Q: The target is an endonuclease from Alphaproteobacteria: MAEHSVAARYELQGCSLLESRWRGLAGEIDLIFRDGDEIVFVEVKKSTSHAQASYRLGRQQMDRICLAALEFADGIDGGRAVPMRFDAALVDGLGRVDIIHNAFGMN

The starting nanobody, numbered sequentially along its chain, is: EVQLLESGGGLVQPGGSLRLSCAASGFTSSIPFASWVRQAPGKGPEWVSGISASGSITYYARSVKGRFTISRDNSKNTLYLQMNSLRAEDTAVYYCARYYLERGPSGSFILNRYRGQGTLVTVSS

Predicted structure:
């Protein structure tokens, strides 16, 4: 499965899976990891071409994911400041994974 | 330093209405998102409603949808919660939560979370 391949890739890089298919009031987040002190929100997208898929998140989908991420992050213990980033993970028809760090963000 | 000042809580009869306000001070950067969180006696916190920076996207917990309305006035840096058709189960301390995003290195973010002291809403006959 695409999400399993993506999760394995992040875990090999030292990240810990916090949630998969997490549902907030504003929407669902495909994968959430902890990478040191940073929370990583990952959108998984299947594509026939990695380059073609990575640039085309619509504004409304980005806003929905960001709002759900804020809801998740509000529940994270660890003080006022929560480092975070938003990645895209592209999975082609052969199961190859390409991770784009900081692929989208809030405003 | 950002400070949040909540007001508008009180005692109200079932079916009544209250309007909560949350004024922010000590900060001038845009705040992309804000929310209201409540905590009833003996329960954990519940995310009640949230609103985007422009006010164009709002959402509500199922238990309050249709009765509560979140809004913001960015010129006054103030967040509101209009609560109508109040019920006994709405009794809780209501907290304003504001979220300030700083850009970190390499395109990441640091979310700064701010929460007020809360204002008590009691719905009782």
């Amino acid at each position: 499965m695409a999400e399993h391949s993506v999760a394995a890739r992040y875990e090999l890089q030292g990240c810990s899976l916090l949630e998969s298919r997490w549902r907030g009031l504003a929407g669902e987040i495909d994968l959430i990891f902890r990478d040191g002190d940073e929370i990583v929100f990952v959108e998984v997208k299947k594509s026939t071409s990695h380059a073609q898929a990575s640039y085309r998140l619509g504004r409304q989908q980005m806003d929905r994911i960001c709002l759900a991420a804020l809801e998740f992050a509000d529940g994270i213990d660890g003080g006022r400041a929560v480092p975070m980033r938003f990645d895209a993970a592209l999975v082609d028809g052969l199961g190859r994974v390409d991770i784009i760090h900081n692929a989208f963000g809030m405003n | 330093e950002v400070q949040l000042l909540e007001s508008g809580g009180g005692l109200v009869q079932p079916g009544g209405s209250l309007r909560l306000s949350c004024a922010a001070s000590g900060f001038t950067s845009s705040i992309p998102f804000a929310s209201w969180v409540r905590q009833a006696p003996g329960k954990g916190p519940e995310w009640v409603s949230g609103i985007s920076a422009s006010g164009s996207i709002t959402y509500y917990a199922r238990s309050v949808k249709g009765r509560f309305t979140i809004s913001r006035d960015n010129s006054k840096n103030t967040l509101y919660l209009q609560m109508n058709s109040l019920r006994a189960e709405d009794t809780a301390v209501y907290y304003c939560a504001r979220y300030y995003l700083e850009r970190g290195p390499s395109g990441s973010f640091i979310l700064n979370r701010y929460r007020g002291q809360g204002t008590l809403v009691t719905v009782s006959s």

A: All structures and binding outcomes here are computed predictions, not measurements.

Q: What is your verdict on Y59R/S108L/F109T/N112Q in the binder: a help, a hindrance, or neither?

A: A predicted hindrance, so the starting sequence remains the working design. Binder Y59 lies against target L25, A26 and L67, whereas arginine keeps only A26, adding a hydrogen bond to its backbone. Binder T109 retains the backbone pairing with target M84 but loses G105, and positions 108 and 112 only graze the target either way. Reduced nonpolar packing may be responsible, though no single mutation can be blamed.

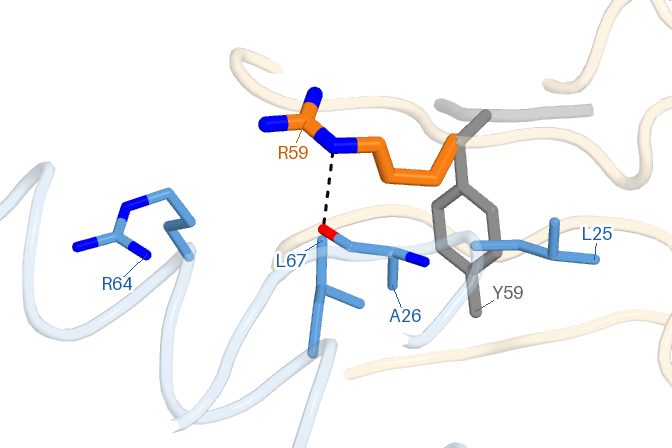
Y59R is shown with the old side chain in gray, the new one in orange, and target L25, A26, R64 and L67 in blue. The close-ups each come from a single predicted structure, whose polar contacts are dashed; the text counts only contacts that most of the models share.

Q: Say R113N goes into the binder. Gain, loss, or no real change?

A: A predicted loss. Binder R113 hydrogen-bonds to the backbone of target A73, D74, I76 and G79, pairs its own backbone with R80 and rests on V82. Asparagine just bonds to D74 and touches G79. It is probably too short to span this helix end and the following loop.

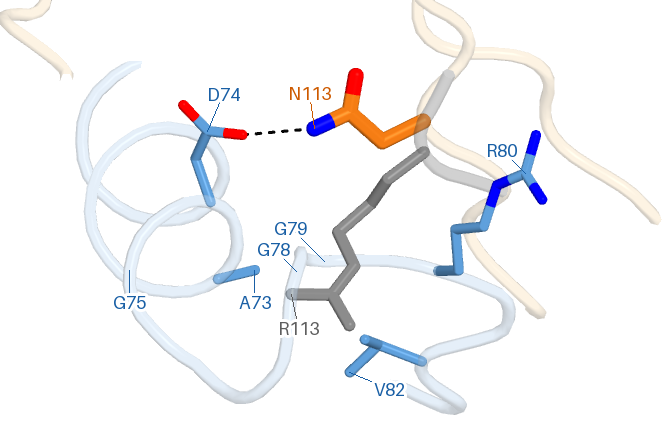
R113N is shown with target A73, D74, G79, R80 and V82.

Q: What is the expected outcome of I110E?

A: Probably diminished binding. Binder I110 sits against target A81, and the glutamate cannot be placed reliably. A charged group may be a poor partner for that small nonpolar side chain.

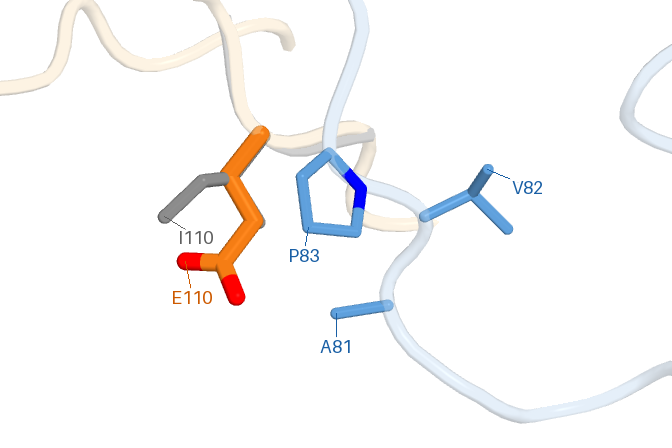
I110E appears beside target A81, V82 and P83.

Q: Good or bad for binding: Y99K?

A: Very bad, by prediction. Binder Y99 lies against L70 and D74 on the target helix and hydrogen-bonds to D74. The lysine's position is uncertain. Although it could in principle pair with the aspartate, it lacks the broad ring that seems to suit this surface.

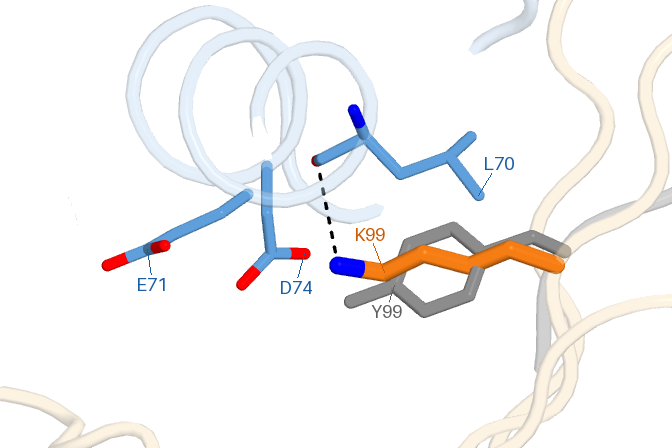
Y99K is shown with target L70, E71 and D74.

Q: Is R113L a help, a hindrance, or neither?

A: A large predicted hindrance. No dependable arrangement emerges for the leucine, but its side chain cannot donate the hydrogen bonds that arginine makes to the target backbone, which plausibly explains the loss.

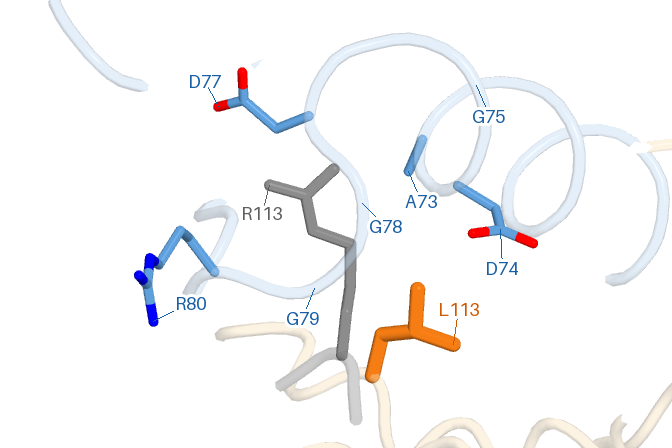
R113L appears with target A73, D74, G79 and R80.

Q: Suppose the binder carries N112Y. Gain, loss, or no real change?

A: A predicted gain, and N112Y joins the working design. Binder N112 only brushes target R80 and A81, while tyrosine settles against A81. The backbone of binder S108 also gains a hydrogen bond to target N102. The larger ring probably covers the target strand better.

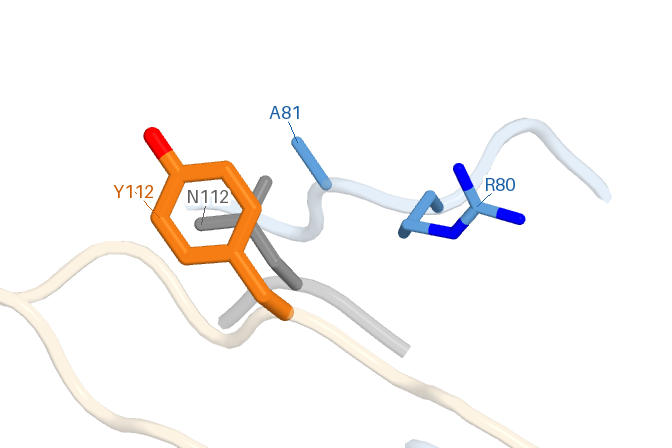
N112Y is shown beside target R80 and A81.

Q: What should we expect from I57P/L111F/R113G/Y114M?

A: Much weaker predicted binding, so the working design keeps only N112Y. Beforehand, binder I57 touches target Q60 and D63, binder L111 meets target L70, V82 and M84, and binder R113 and Y114 hold the target loop around R80. None of the replacements can be positioned with confidence. Losing arginine is a likely contributor, but this round cannot separate the mutations.

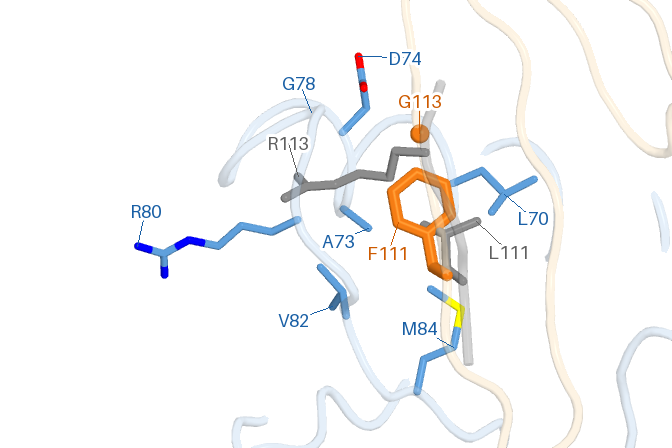
L111F and R113G appear with target L70, D74, R80, V82 and M84.

Q: Good or bad: R113L, now alongside Y112?

A: Bad in the prediction, though the drop is smaller than before. Leucine keeps the backbone pairing with target R80 and leans on D74, but arginine's bonds to the backbone of target A73, D74, I76, G78 and G79 vanish. Binder L111 also loses its packing against target V82. Nonpolar contact apparently cannot replace that polar network.

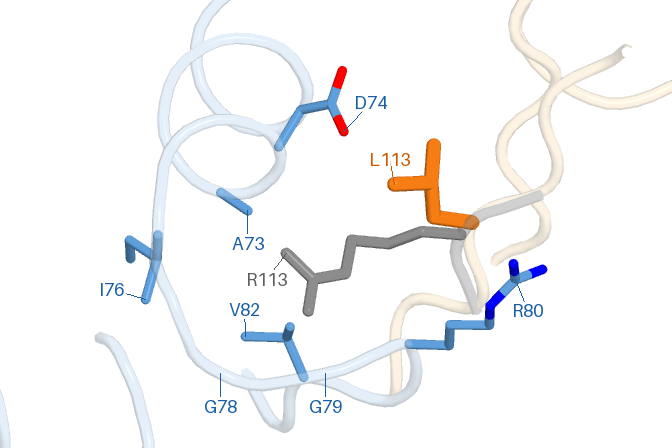
R113L is shown with target A73, D74, I76, G78, G79 and R80.

Q: Your verdict on A53P: help, hindrance, or neither?

A: A large predicted help, and it is carried forward with N112Y. Neither alanine nor proline at this CDR2 position makes a lasting contact with the target, so contacts do not explain the result. Proline restricts the backbone and might steady a useful loop shape.

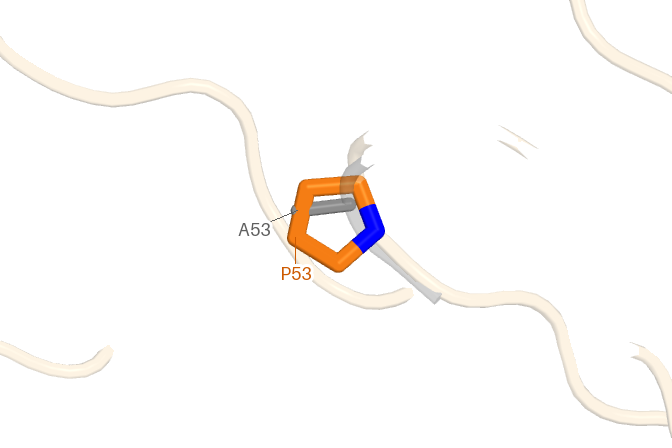
A53P is shown with no target residue near enough to draw.

Q: Say we introduce E102T. Gain, loss, or no real change?

A: No real change is predicted, and the binder keeps E102. Neither side chain engages the target consistently, so removing the charge seems to matter little.

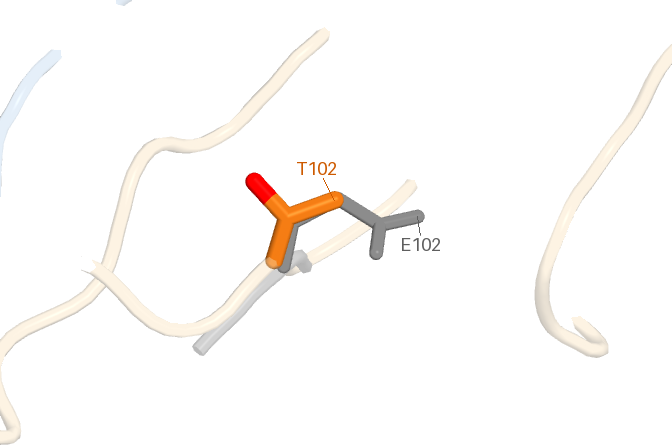
E102T appears with no target residue close enough to include.

Q: What is the expected outcome of S52H?

A: Probably diminished binding. Binder S52 fits against target D63, which histidine hardly reaches. Nearby, binder F33, I57 and Y59 lose contact with target D63, Q60 and R64, respectively. The bulkier ring may disturb how this face seats on the helix.

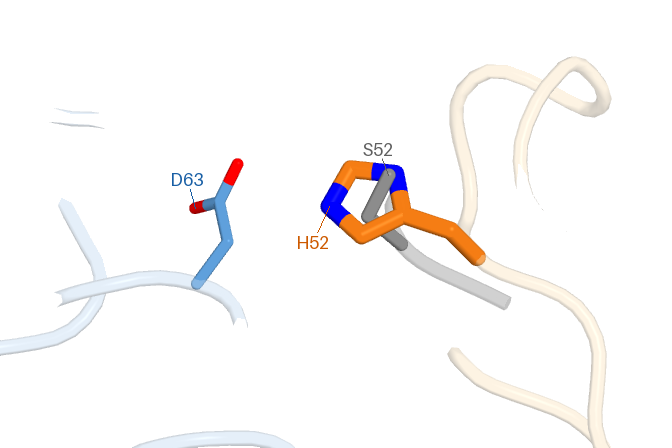
S52H is shown beside target D63.

Q: Good or bad for binding: S52G/I57L/S106Y/R113P?

A: Very bad, as modelled. Binder G52 gives up target D63, binder L57 adds target R64, and binder Y106 keeps the backbone bond to target N102. Proline touches target G79 and R80 but makes none of arginine's hydrogen bonds, having no donor even on its backbone. That is a plausible cause, though not an isolated one, and a new salt bridge from binder R115 to target D74 does not compensate.

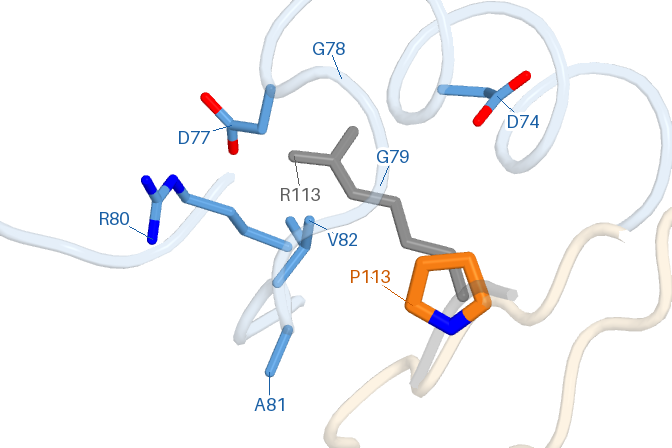
R113P appears with target D74, G79, R80 and V82.

Q: Would R103I be a help, a hindrance, or neither?

A: Neither, really, by prediction, so R103 stays. This binder arginine only skims target F104 and G105, and isoleucine finds no steady partner. There seems to be little to lose in the exchange.

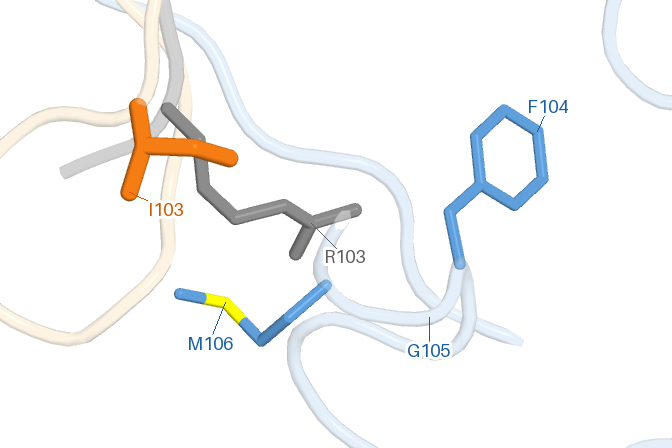
R103I is shown with target F104, G105 and M106.

Q: Suppose I57F goes in. Gain, loss, or no real change?

A: A predicted loss. Both side chains rest on target Q60 and D63, so the contacts offer no clear explanation. A rigid aromatic ring may fit this polar stretch of helix less comfortably.

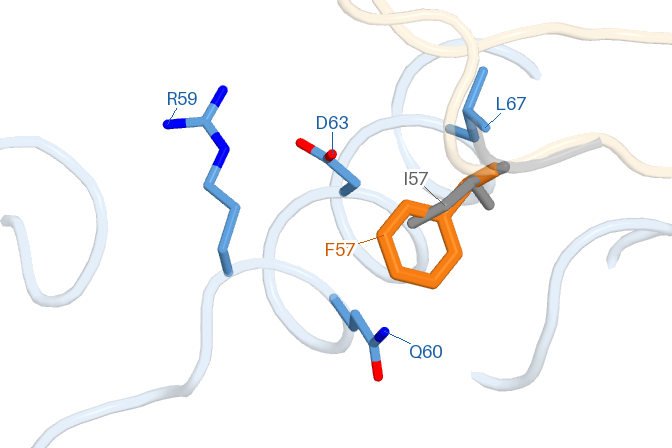
I57F appears beside target R59, Q60, D63 and L67.

Q: What outcome is expected for F33L?

A: Probably much weaker binding. Binder F33 spreads across target D63, C66, L67 and L70. Leucine keeps L67 and L70 and picks up M106, but leaves D63 and C66, and binder S52 also loses target D63. New CDR3 contacts with target G105 and M106 do not make up for it, suggesting that the ring's coverage of the helix matters more.

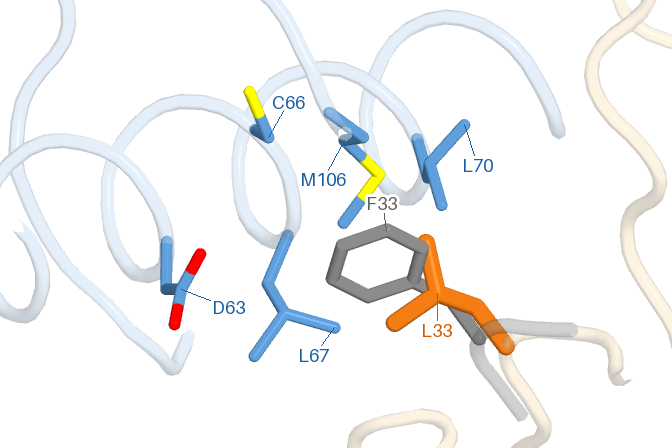
F33L is shown with target D63, C66, L67, L70 and M106.

Q: Good or bad: S54D/I57V/G104L/L111A?

A: Good, by prediction, and the whole set enters the working design. Binder V57 still touches target Q60 and D63. Binder A111 keeps its backbone pairing with target V82 and its contact with M84, but no longer packs against L70 or V82. Binder L104 has no steady partner, and binder D54 sits near the like charge of target D63, normally a drawback.

Elsewhere, binder W47 and L101 gain contact with target L67 and L70, respectively, and binder S108 adds a hydrogen bond to target N102. The smaller side chains may let their neighbours settle closer, but no individual mutation can take the credit.

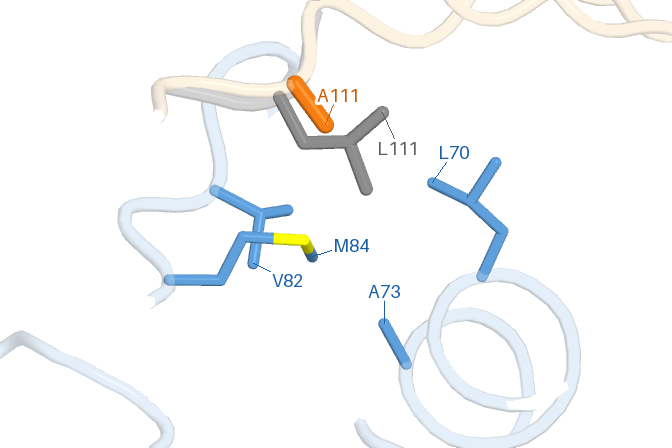
L111A appears with target L70, A73, V82 and M84.

Q: What is your verdict on S106T/S108N/A111D/R113G?

A: A predicted hindrance. Binder T106 and N108 keep hydrogen bonds to target N102, and the asparagine also bonds to target E38 and touches R85. Binder D111 puts a charge against nonpolar target L70 and M84. Glycine loses all of arginine's contacts, which now include a salt bridge to target D74. Either of these last changes could be costly, as could binder W47 losing its packing against target L67 and L70.

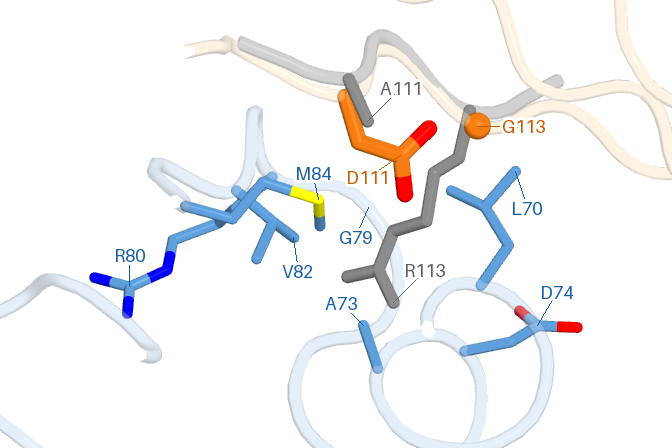
R113G and A111D are shown with target L70, D74, R80, V82 and M84.

Q: Say the binder takes L101F/I110Y/A111W/R113N. Gain, loss, or no real change?

A: A predicted loss. The rings do reach further: binder F101 adds target M106, binder Y110 adds target P83, and binder W111 spreads over target L70, A73, D74, V82 and M84. However, binder N113 offers only a hydrogen bond to target D74, and binder W47 loses target L25 and L67. Since R113N is unfavorable alone in an earlier round, the rings' own effect remains unclear.

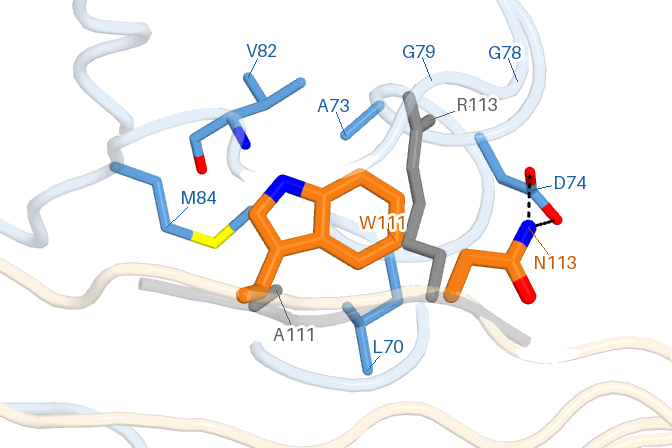
A111W and R113N appear with target L70, A73, D74, V82 and M84.

Q: What is the expected outcome of I51L?

A: Probably unchanged binding, and the binder keeps I51. Both side chains make only glancing contact with target L67, so swapping these similar residues apparently changes little.

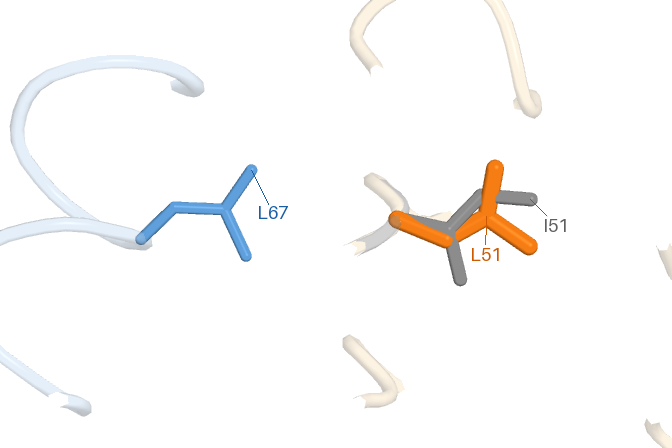
I51L is shown beside target L67.

Q: Which design comes out best overall?

A: The one carrying A53P/S54D/I57V/G104L/L111A/N112Y, which has a confidently modelled interface and is predicted to bind far better than the start: EVQLLESGGGLVQPGGSLRLSCAASGFTSSIPFASWVRQAPGKGPEWVSGISPDGSVTYYARSVKGRFTISRDNSKNTLYLQMNSLRAEDTAVYYCARYYLERLPSGSFIAYRYRGQGTLVTVSS

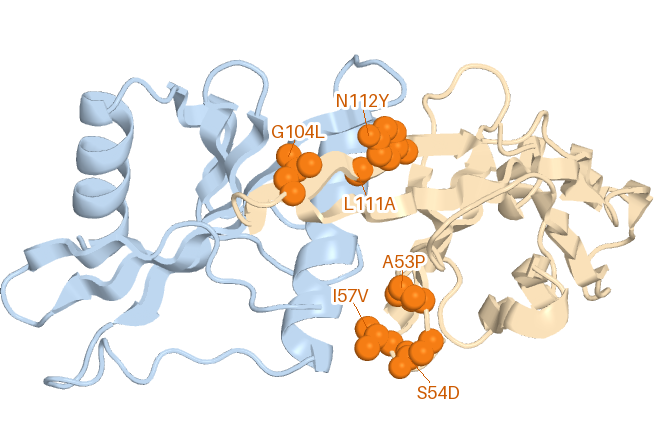
The whole final complex shows the target in pale blue and the binder in pale orange, with side chains that differ from the start as orange spheres.

Q: What does this target want from a binder?

A: The predictions favor aromatic coverage of the target helix from D63 to D74, supplied by binder F33, W47, Y59 and Y99. The evidence is clearest for F33 and Y99, where a single nonaromatic replacement is very costly. Near target Q60 and D63, they favor compact binder residues: serine at 52 and valine or isoleucine at 57, rather than rings.

They also favor CDR3 running along a target strand, with binder 109 and 111 pairing backbone to backbone with target M84 and V82. Binder I110 and Y112 cover target A81, while alanine suffices at 111 in the company of its accompanying mutations. Arginine at binder 113 is the most consistent preference, reaching the target backbone from A73 to R80. Every round that replaces it fares worse.

Away from direct contact, proline is strongly favored at binder 53, while 51, 102 and 103 tolerate the swaps tried. The predictions argue against glutamate at binder 110, and against giving up the helix-facing rings or arginine's hydrogen bonds for extra contacts elsewhere.